# Designing a minibinder for a bacterial PTS EIIA domain

A histidine sits on a strand of the target, a bacterial PTS EIIA type-2 domain-containing protein, at a site it shares with several loops and a leucine-rich helix. The starting binder has 63 residues in three helices. All structures and verdicts on binding here are computed, and none has been checked by experiment.

Target sequence: MLSGRQGKQKNTLIKTIRINCKGGSMAVSEYFDKNLCIMKLDGKDKEGVVKEIAAKMIQGGKIKNEEKFVKDVLKRESLGSTGIGNNVAIPHARTDAVDSFTIGFGKSGEGIEFNALDGEKVNLVFLMGANPSELNLYLRILADLSKLLMNNYFRQELLAAESSEDVLEVIKKFEGS

Starting binder: MTMDEELIKLLLEVLEQLRKVGRTEKQRRFSRNVRHMLLDEAGDEVDITEEDLEEMIEDYERQ

In silico complex, binder last:
Amino acid sequence: MLSGRQGKQKNTLIKTIRINCKGGSMAVSEYFDKNLCIMKLDGKDKEGVVKEIAAKMIQGGKIKNEEKFVKDVLKRESLGSTGIGNNVAIPHARTDAVDSFTIGFGKSGEGIEFNALDGEKVNLVFLMGANPSELNLYLRILADLSKLLMNNYFRQELLAAESSEDVLEVIKKFEGS
Amino acid sequence: MTMDEELIKLLLEVLEQLRKVGRTEKQRRFSRNVRHMLLDEAGDEVDITEEDLEEMIEDYERQ
Repeated sequence: MLSGRQGKQKNTLIKTIRINCKGGSMAVSEYFDKNLCIMKLDGKDKEGVVKEIAAKMIQGGKIKNEEKFVKDVLKRESLGSTGIGNNVAIPHARTDAVDSFTIGFGKSGEGIEFNALDGEKVNLVFLMGANPSELNLYLRILADLSKLLMNNYFRQELLAAESSEDVLEVIKKFEGS
Repeated sequence: MTMDEELIKLLLEVLEQLRKVGRTEKQRRFSRNVRHMLLDEAGDEVDITEEDLEEMIEDYERQ
């Protein structure tokens, strides 16, 4: 139970916020760039895959320092694996190396050693970068993407996708339901 | 609404939805991992824990 003055104010605020949250969330697809997808990752481990996807993400024009971005992603990853289960990883960083929010995607049929929390290999990787000023957007997309990734049909359709255009269509299909 | 309020709103919405979804041990584990990841990312900016959320849901349901 929350106690004290600060605890009671936080509890009241949270109830008010919950009532007011019945409305829109941001569509993951609006922040997804099909040109930043790798349909067959060559990397076999965490560091290789992060570097491979980050190199592709440069085409989006939103990362001003690729080397620092990769370093900051791997630093964040070292504090706790983003291989969160279901053969998925969401490596990410909030960093000055990024001018504005961007997502890269990669998949591997063979699987990637990502030190996932469930001990399994990873087949789907979403690499996210955000400017430090974009915490709310960053968390919203992390949350919305994670909710999609809980759905087995969503993951299966991503694995079956043959093009980056198909990936975007799968995202649109499931975020709409 | 302030930035902190908007962030708390997002966290409550997502954490509650993730708490309700897991039916298997594997799904519950995935849900827990996501919740911890989100709280870690938000932790420096707001003072909300998963315990705080659970207490609030219990209090709300009791009404």

Each variant is made from the template, the best design so far, and is compared with it. Mutated positions always belong to the binder.

## Variant 1

What follows from E to L at position 41, in helix 2, with D to L at position 47, in a loop?

Result: The variant is predicted to bind worse. Binder E41 forms a salt bridge with target R76 and a hydrogen bond with H92, while binder D47 pairs with target K10. Leucine can make neither kind of side-chain bond: L41 rests against target Y138 and L139, and L47 finds no lasting partner. The lost polar contacts probably explain the setback, though the two mutations cannot be separated.

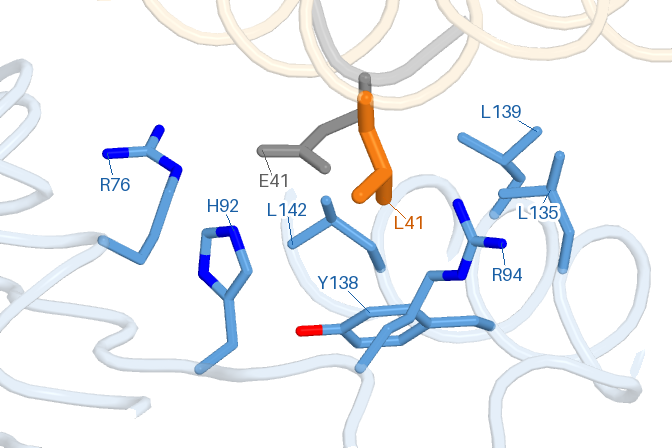
E to L at position 41 near target R76, H92, Y138 and L139, with the old side chain gray, the new one orange and target residues blue. The close-ups each come from a single predicted structure, whose polar contacts are dashed; the discussion ignores those that don't recur across predictions.

## Variant 2

How does the binder fare with E to M at position 5, in helix 1, and F to I at position 30, in helix 2?

Result: It comes out about level in the prediction. Binder M5 keeps the contacts with target L13 and I17. The smaller I30 still meets target G85, N86 and M150 but no longer reaches I84, V88 or L149. A new salt bridge from binder K26 to target E120 may offset some of the loss. The template stays.

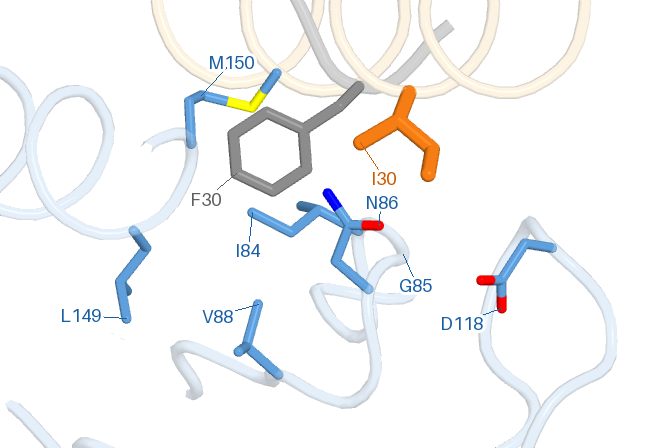
F to I at position 30, with target I84, G85, N86, V88, L149 and M150.

## Variant 3

What is the effect of E to W at position 13, in helix 1, plus E to M at loop position 45?

Result: The pair is predicted to destabilize the complex. Binder E13 only grazes target C21, whereas W13 lies against target R140, and position 45 touches target L135 either way. These contacts do not explain the decline.

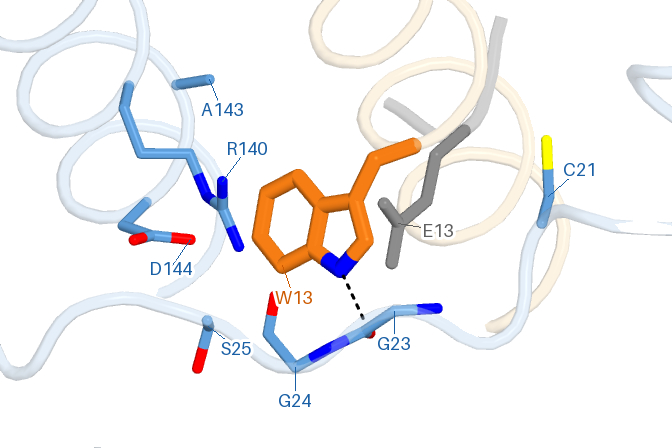
E to W at position 13, with target C21, R140, A143 and D144.

## Variant 4

Does I to V at loop position 48 make a difference?

Result: Predicted binding is essentially unchanged, and isoleucine stays. Binder I48 leans on target K10 and I14, while valine, one carbon smaller, just brushes K10. That packing seems to contribute little.

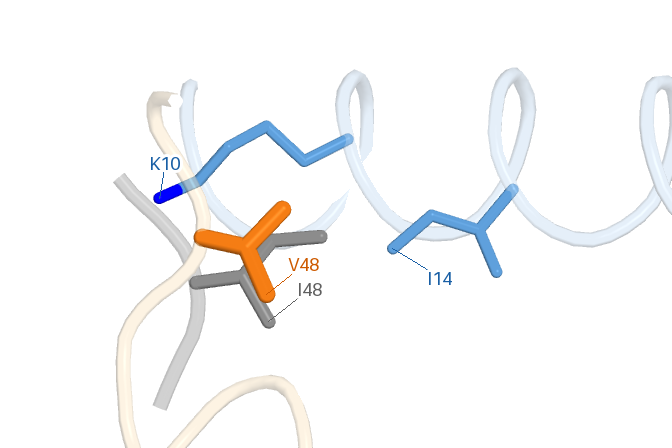
I to V at position 48, with target K10 and I14.

## Variant 5

What happens with N to R at position 33, in helix 2, and D to V at position 47?

Result: The variant comes out far behind in the prediction. In the template, binder N33 hydrogen-bonds to the backbone of target I84 and nestles against I84 and L117, and binder D47 pairs with target K10. A long arginine may not fit where asparagine does, and valine cannot form a salt bridge. The variant cannot be placed reliably on the target, so both explanations are tentative.

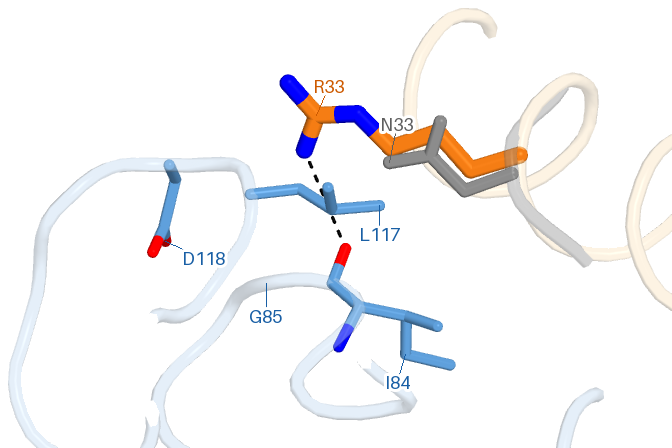
N to R at position 33, with target I84, G85, L117 and D118.

## Variant 6

How do K to H at position 9, in helix 1, and E to D at position 55, in helix 3, affect the complex?

Result: Its predicted stability hardly moves, and neither mutation is kept. Binder H9 retains contact with target I17 but gives up lysine's contact with C21 and its hydrogen bond to the N20 backbone. Neither acid at position 55 engages the target steadily.

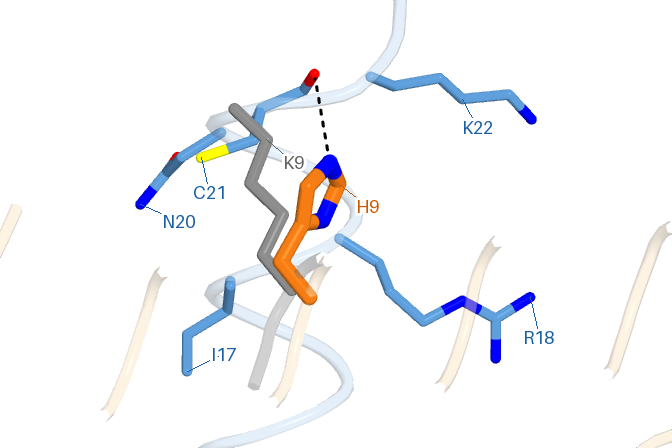
K to H at position 9, with target I17, N20 and C21.

## Variant 7

What comes of M to R at position 3, near the N terminus, and D to E at position 52, in helix 3?

Result: The prediction is roughly a tie, so the template stands. Binder M3 has only a faint contact with target N136 to lose. E52 preserves the salt bridge to target K10, whose flexible side chain can plausibly meet either acid.

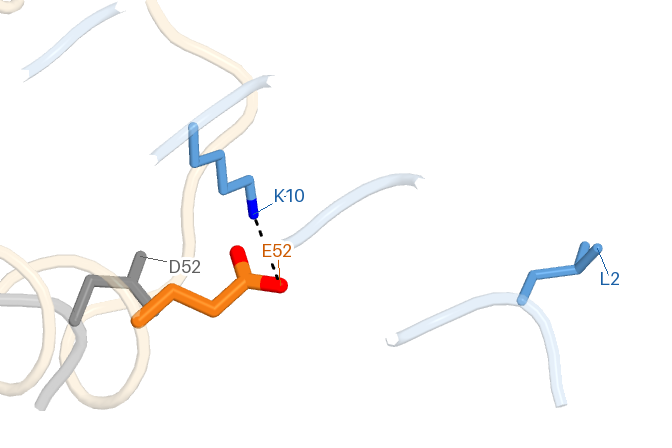
D to E at position 52, with target L2 and K10.

## Variant 8

What does K to A at position 9 do?

Result: The variant is predicted to bind about as well as the template, which stays. Binder A9 still touches target I17, but the links to target N20 and C21 go, as does the salt bridge from binder D52 to target K10. As in variant 6, the lysine appears dispensable.

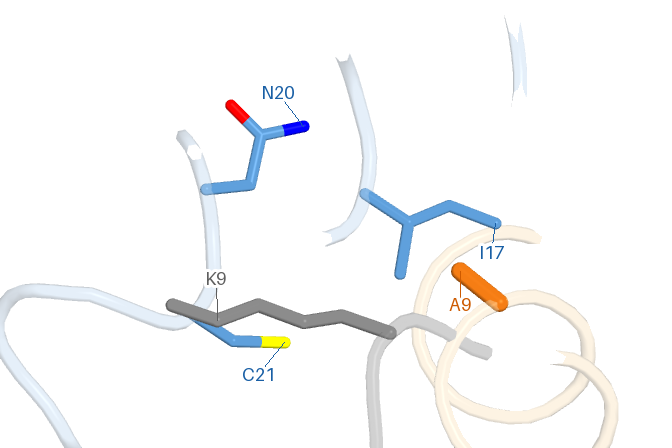
K to A at position 9, with target I17, N20 and C21.

## Variant 9

Where do E to L at position 5 and K to Q at position 26, in helix 2, leave the design?

Result: It is about even in the prediction, and neither mutation carries forward. Binder L5 holds target I17 but loses L13. Binder K26 only skims target N86 and E120, whereas Q26 hydrogen-bonds to N86. The two effects may be small or may cancel.

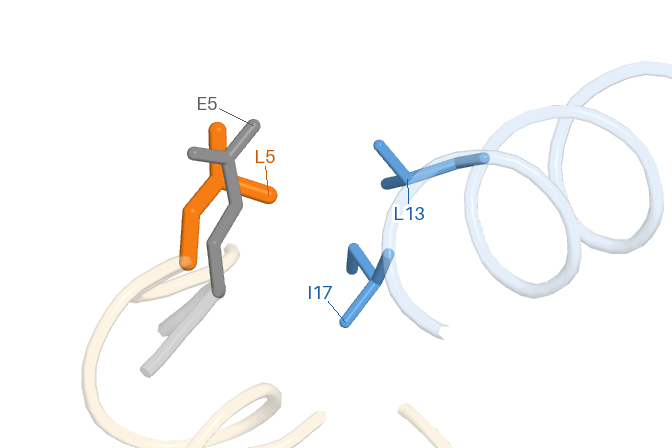
E to L at position 5, with target L13 and I17.

## Variant 10

Does M to E at position 3 alter the prediction?

Result: Predicted binding stays much the same, and the template is retained. Both side chains scarcely reach target N136. With variant 7, this suggests that the position accepts either charge because it lies on the fringe of the interface.

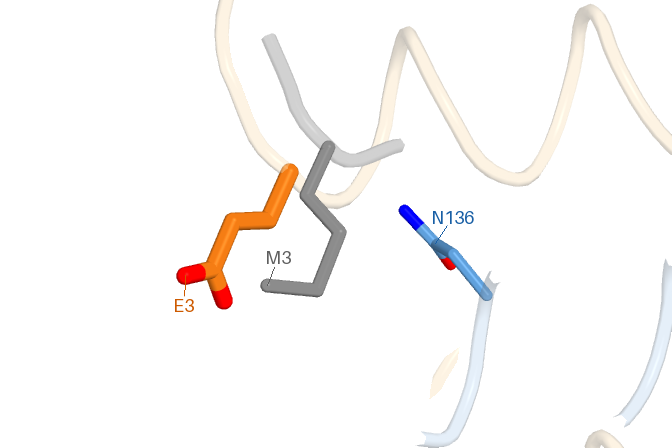
M to E at position 3, with target N136.

## Variant 11

How does the complex respond to F to N at position 30?

Result: The mutation is predicted to destabilize it. Binder N30 touches target G85 and hydrogen-bonds to N86, but loses the ring's contacts with I84, V88, L149 and M150. Binder V34 also parts from target S146. Isoleucine in variant 2 kept M150 at no net cost, so this largely nonpolar patch seems to need a hydrophobic partner, though not necessarily an aromatic one.

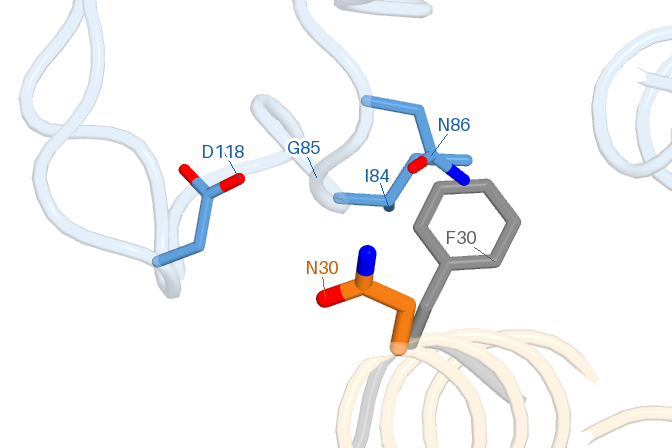
F to N at position 30, with target I84, G85, N86 and D118 and the old binder superimposed on the new pose.

## Variant 12

What is the outcome of L to S at position 38, in helix 2?

Result: The variant is predicted to bind far worse. Binder L38 sits against L142 and A143 on the target helix, and with serine no dependable binding arrangement emerges. A small polar side chain probably leaves that hydrophobic surface uncovered, and may also weaken the binder's own helix.

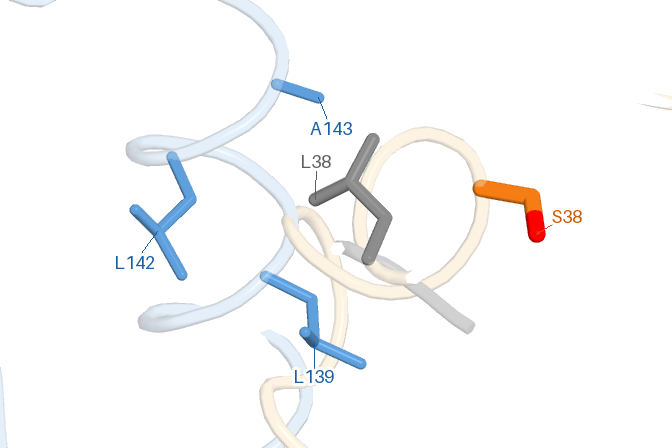
L to S at position 38, with target L139, L142 and A143 and the variant superimposed on the template's pose.

## Variant 13

What about V to N at position 34, in helix 2, together with E to Y at position 55?

Result: This pair falls far behind in the prediction. In the template, binder V34 rests on target S146 and E55 has no regular partner, while the variant's placement is too uncertain to read. Burying a polar amide at position 34 is the likelier cause, but neither mutation is tested alone.

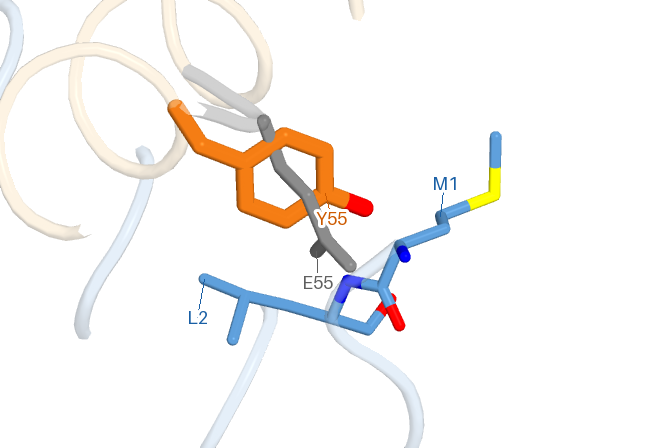
E to Y at position 55, with target M1 and L2 and the variant superimposed on the template's pose.

## Variant 14

What follows from V to A at position 21, in helix 1, and V to D at loop position 46?

Result: The variant comes out ahead in the prediction and becomes the template. Binder A21 touches target M150 more lightly than valine does, and position 46 has no steady contact before or after. The binder shifts: its M3 meets target L139, its L7 meets N136 and its E41 hydrogen-bonds to Y138, while some packing on target L135 and L139 is lost. The gain may come from this resettling, but neither mutation can be credited alone.

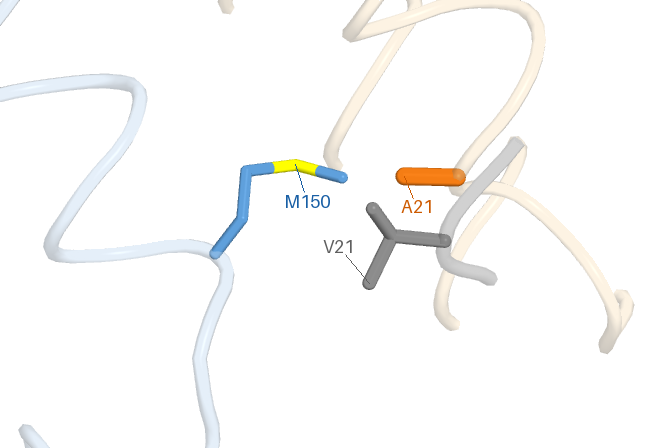
V to A at position 21, with target M150.

## Variant 15

How does L to F at position 38 compare?

Result: It is predicted to destabilize the complex severely. Binder F38 touches target L139 as well as L142 and A143, but the binder moves and loses the three contacts just gained. The ring is probably too bulky. Together with serine's outcome, this suggests that both size and hydrophobicity matter here.

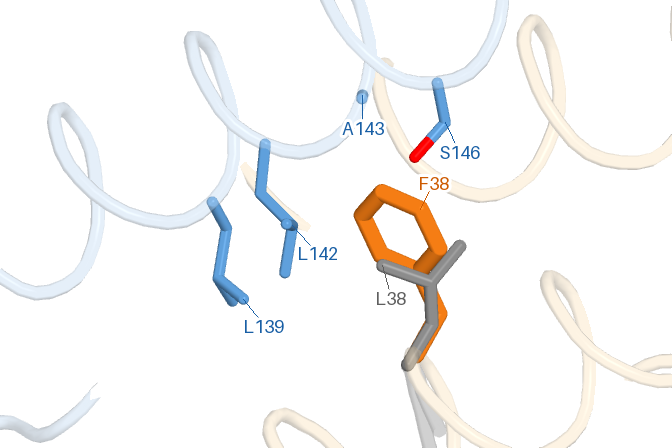
L to F at position 38, with target L139, L142, A143 and S146.

## Variant 16

What happens with V to L at position 14, in helix 1, and D to E at position 59, in helix 3?

Result: The variant is predicted to bind better, and both mutations enter the template. Binder V14 reaches only target A143, whereas L14 spans L139, R140 and A143. As the pose adjusts, binder L7 moves to target L135, L10 meets N136 and L18 meets K147. Position 59 makes no lasting contact, so leucine's longer reach is a plausible cause, though it is not isolated.

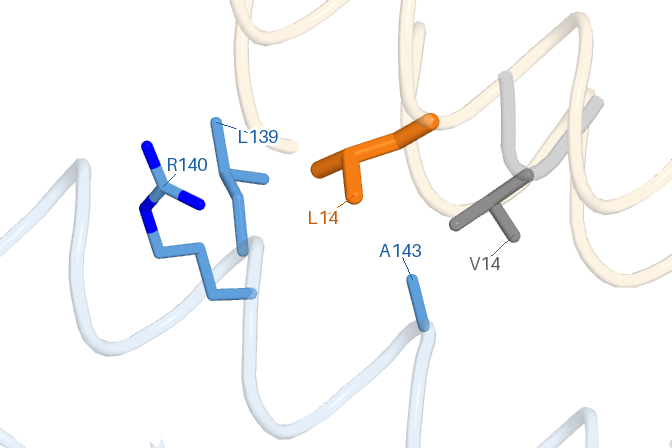
V to L at position 14, with target L139, R140 and A143.

## Variant 17

What is the effect of L to D at position 18, in helix 1, with K to Y at position 26?

Result: The design is predicted to bind much worse. Binder D18 loses leucine's contact with target K147, while Y26 hydrogen-bonds to target N86 and D118. The pose shifts, pulling binder L7, L10 and L14 off target L135, N136 and L139, and bringing binder K9 near the like charge of target R140. Either mutation could be responsible, although a short, charged aspartate is a poor substitute for leucine's packing.

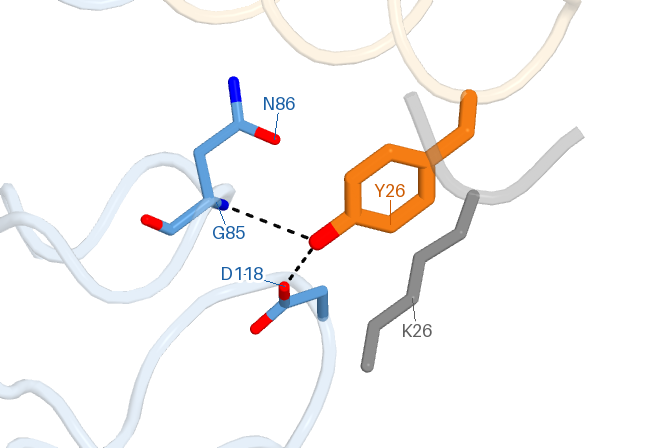
K to Y at position 26, with target G85, N86 and D118 and the old binder superimposed on the new pose.

## Variant 18

What does K to Y at position 26 do alone?

Result: It is predicted to stabilize the complex and joins the template. Where lysine hardly reaches target N86, binder Y26 lies against it and hydrogen-bonds to its backbone, its side chain and target D118. Tyrosine's ring and hydroxyl appear well suited to these polar loops. Variant 17 differs only at position 18, which points to aspartate as the source of that loss.

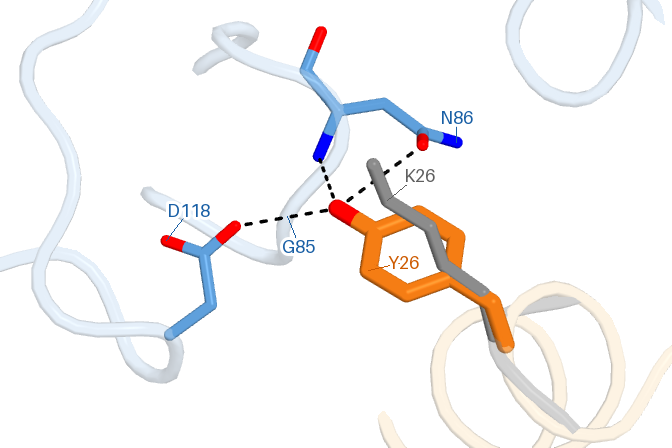
K to Y at position 26 beside target G85, N86 and D118, with the old binder overlaid on the new pose.

## The final design

Variant 18 is the best overall and comes out far ahead of the start in the prediction. It carries V to L at position 14, V to A at position 21, K to Y at position 26, V to D at position 46 and D to E at position 59.

Final binder: MTMDEELIKLLLELLEQLRKAGRTEYQRRFSRNVRHMLLDEAGDEDDITEEDLEEMIEEYERQ

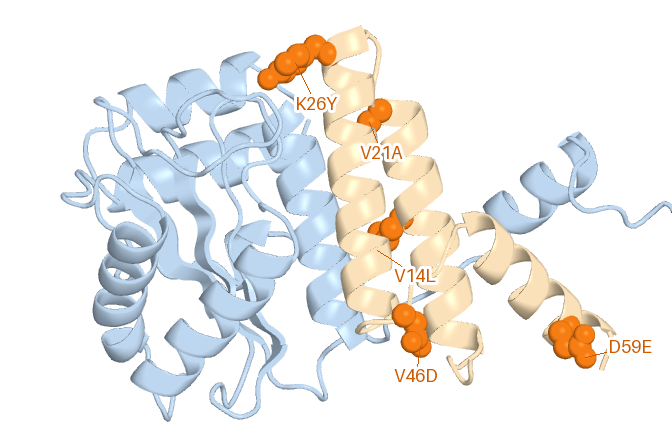
The whole final complex, with the target pale blue, the binder pale orange and side chains that differ from the start as orange spheres.

## What this target wants

The predictions favor a hydrophobic face on binder helix 1, with leucines at positions 7, 10, 11, 14 and 18 running along the target helix from L135 to K147. Alanine suffices at position 21, beside target M150.

On binder helix 2, they favor a sizeable hydrophobic residue at position 30, valine at 34 and leucine at 38, with M37 against target I90 and H92. Polar contacts flank this core: binder Y26 with target N86 and D118, binder N33 with the target I84 backbone, and binder E41 with target R76 and H92.

The predictions disfavor aspartate at binder position 18, asparagine at 30, and serine or phenylalanine at 38. Replacing binder N33, V34, E41 or D47 also looks risky, as does placing tryptophan at 13 with methionine at 45, though all of that evidence comes from paired mutations. The substitutions tried at binder positions 3, 5, 9, 48 and 52 leave predicted binding about the same.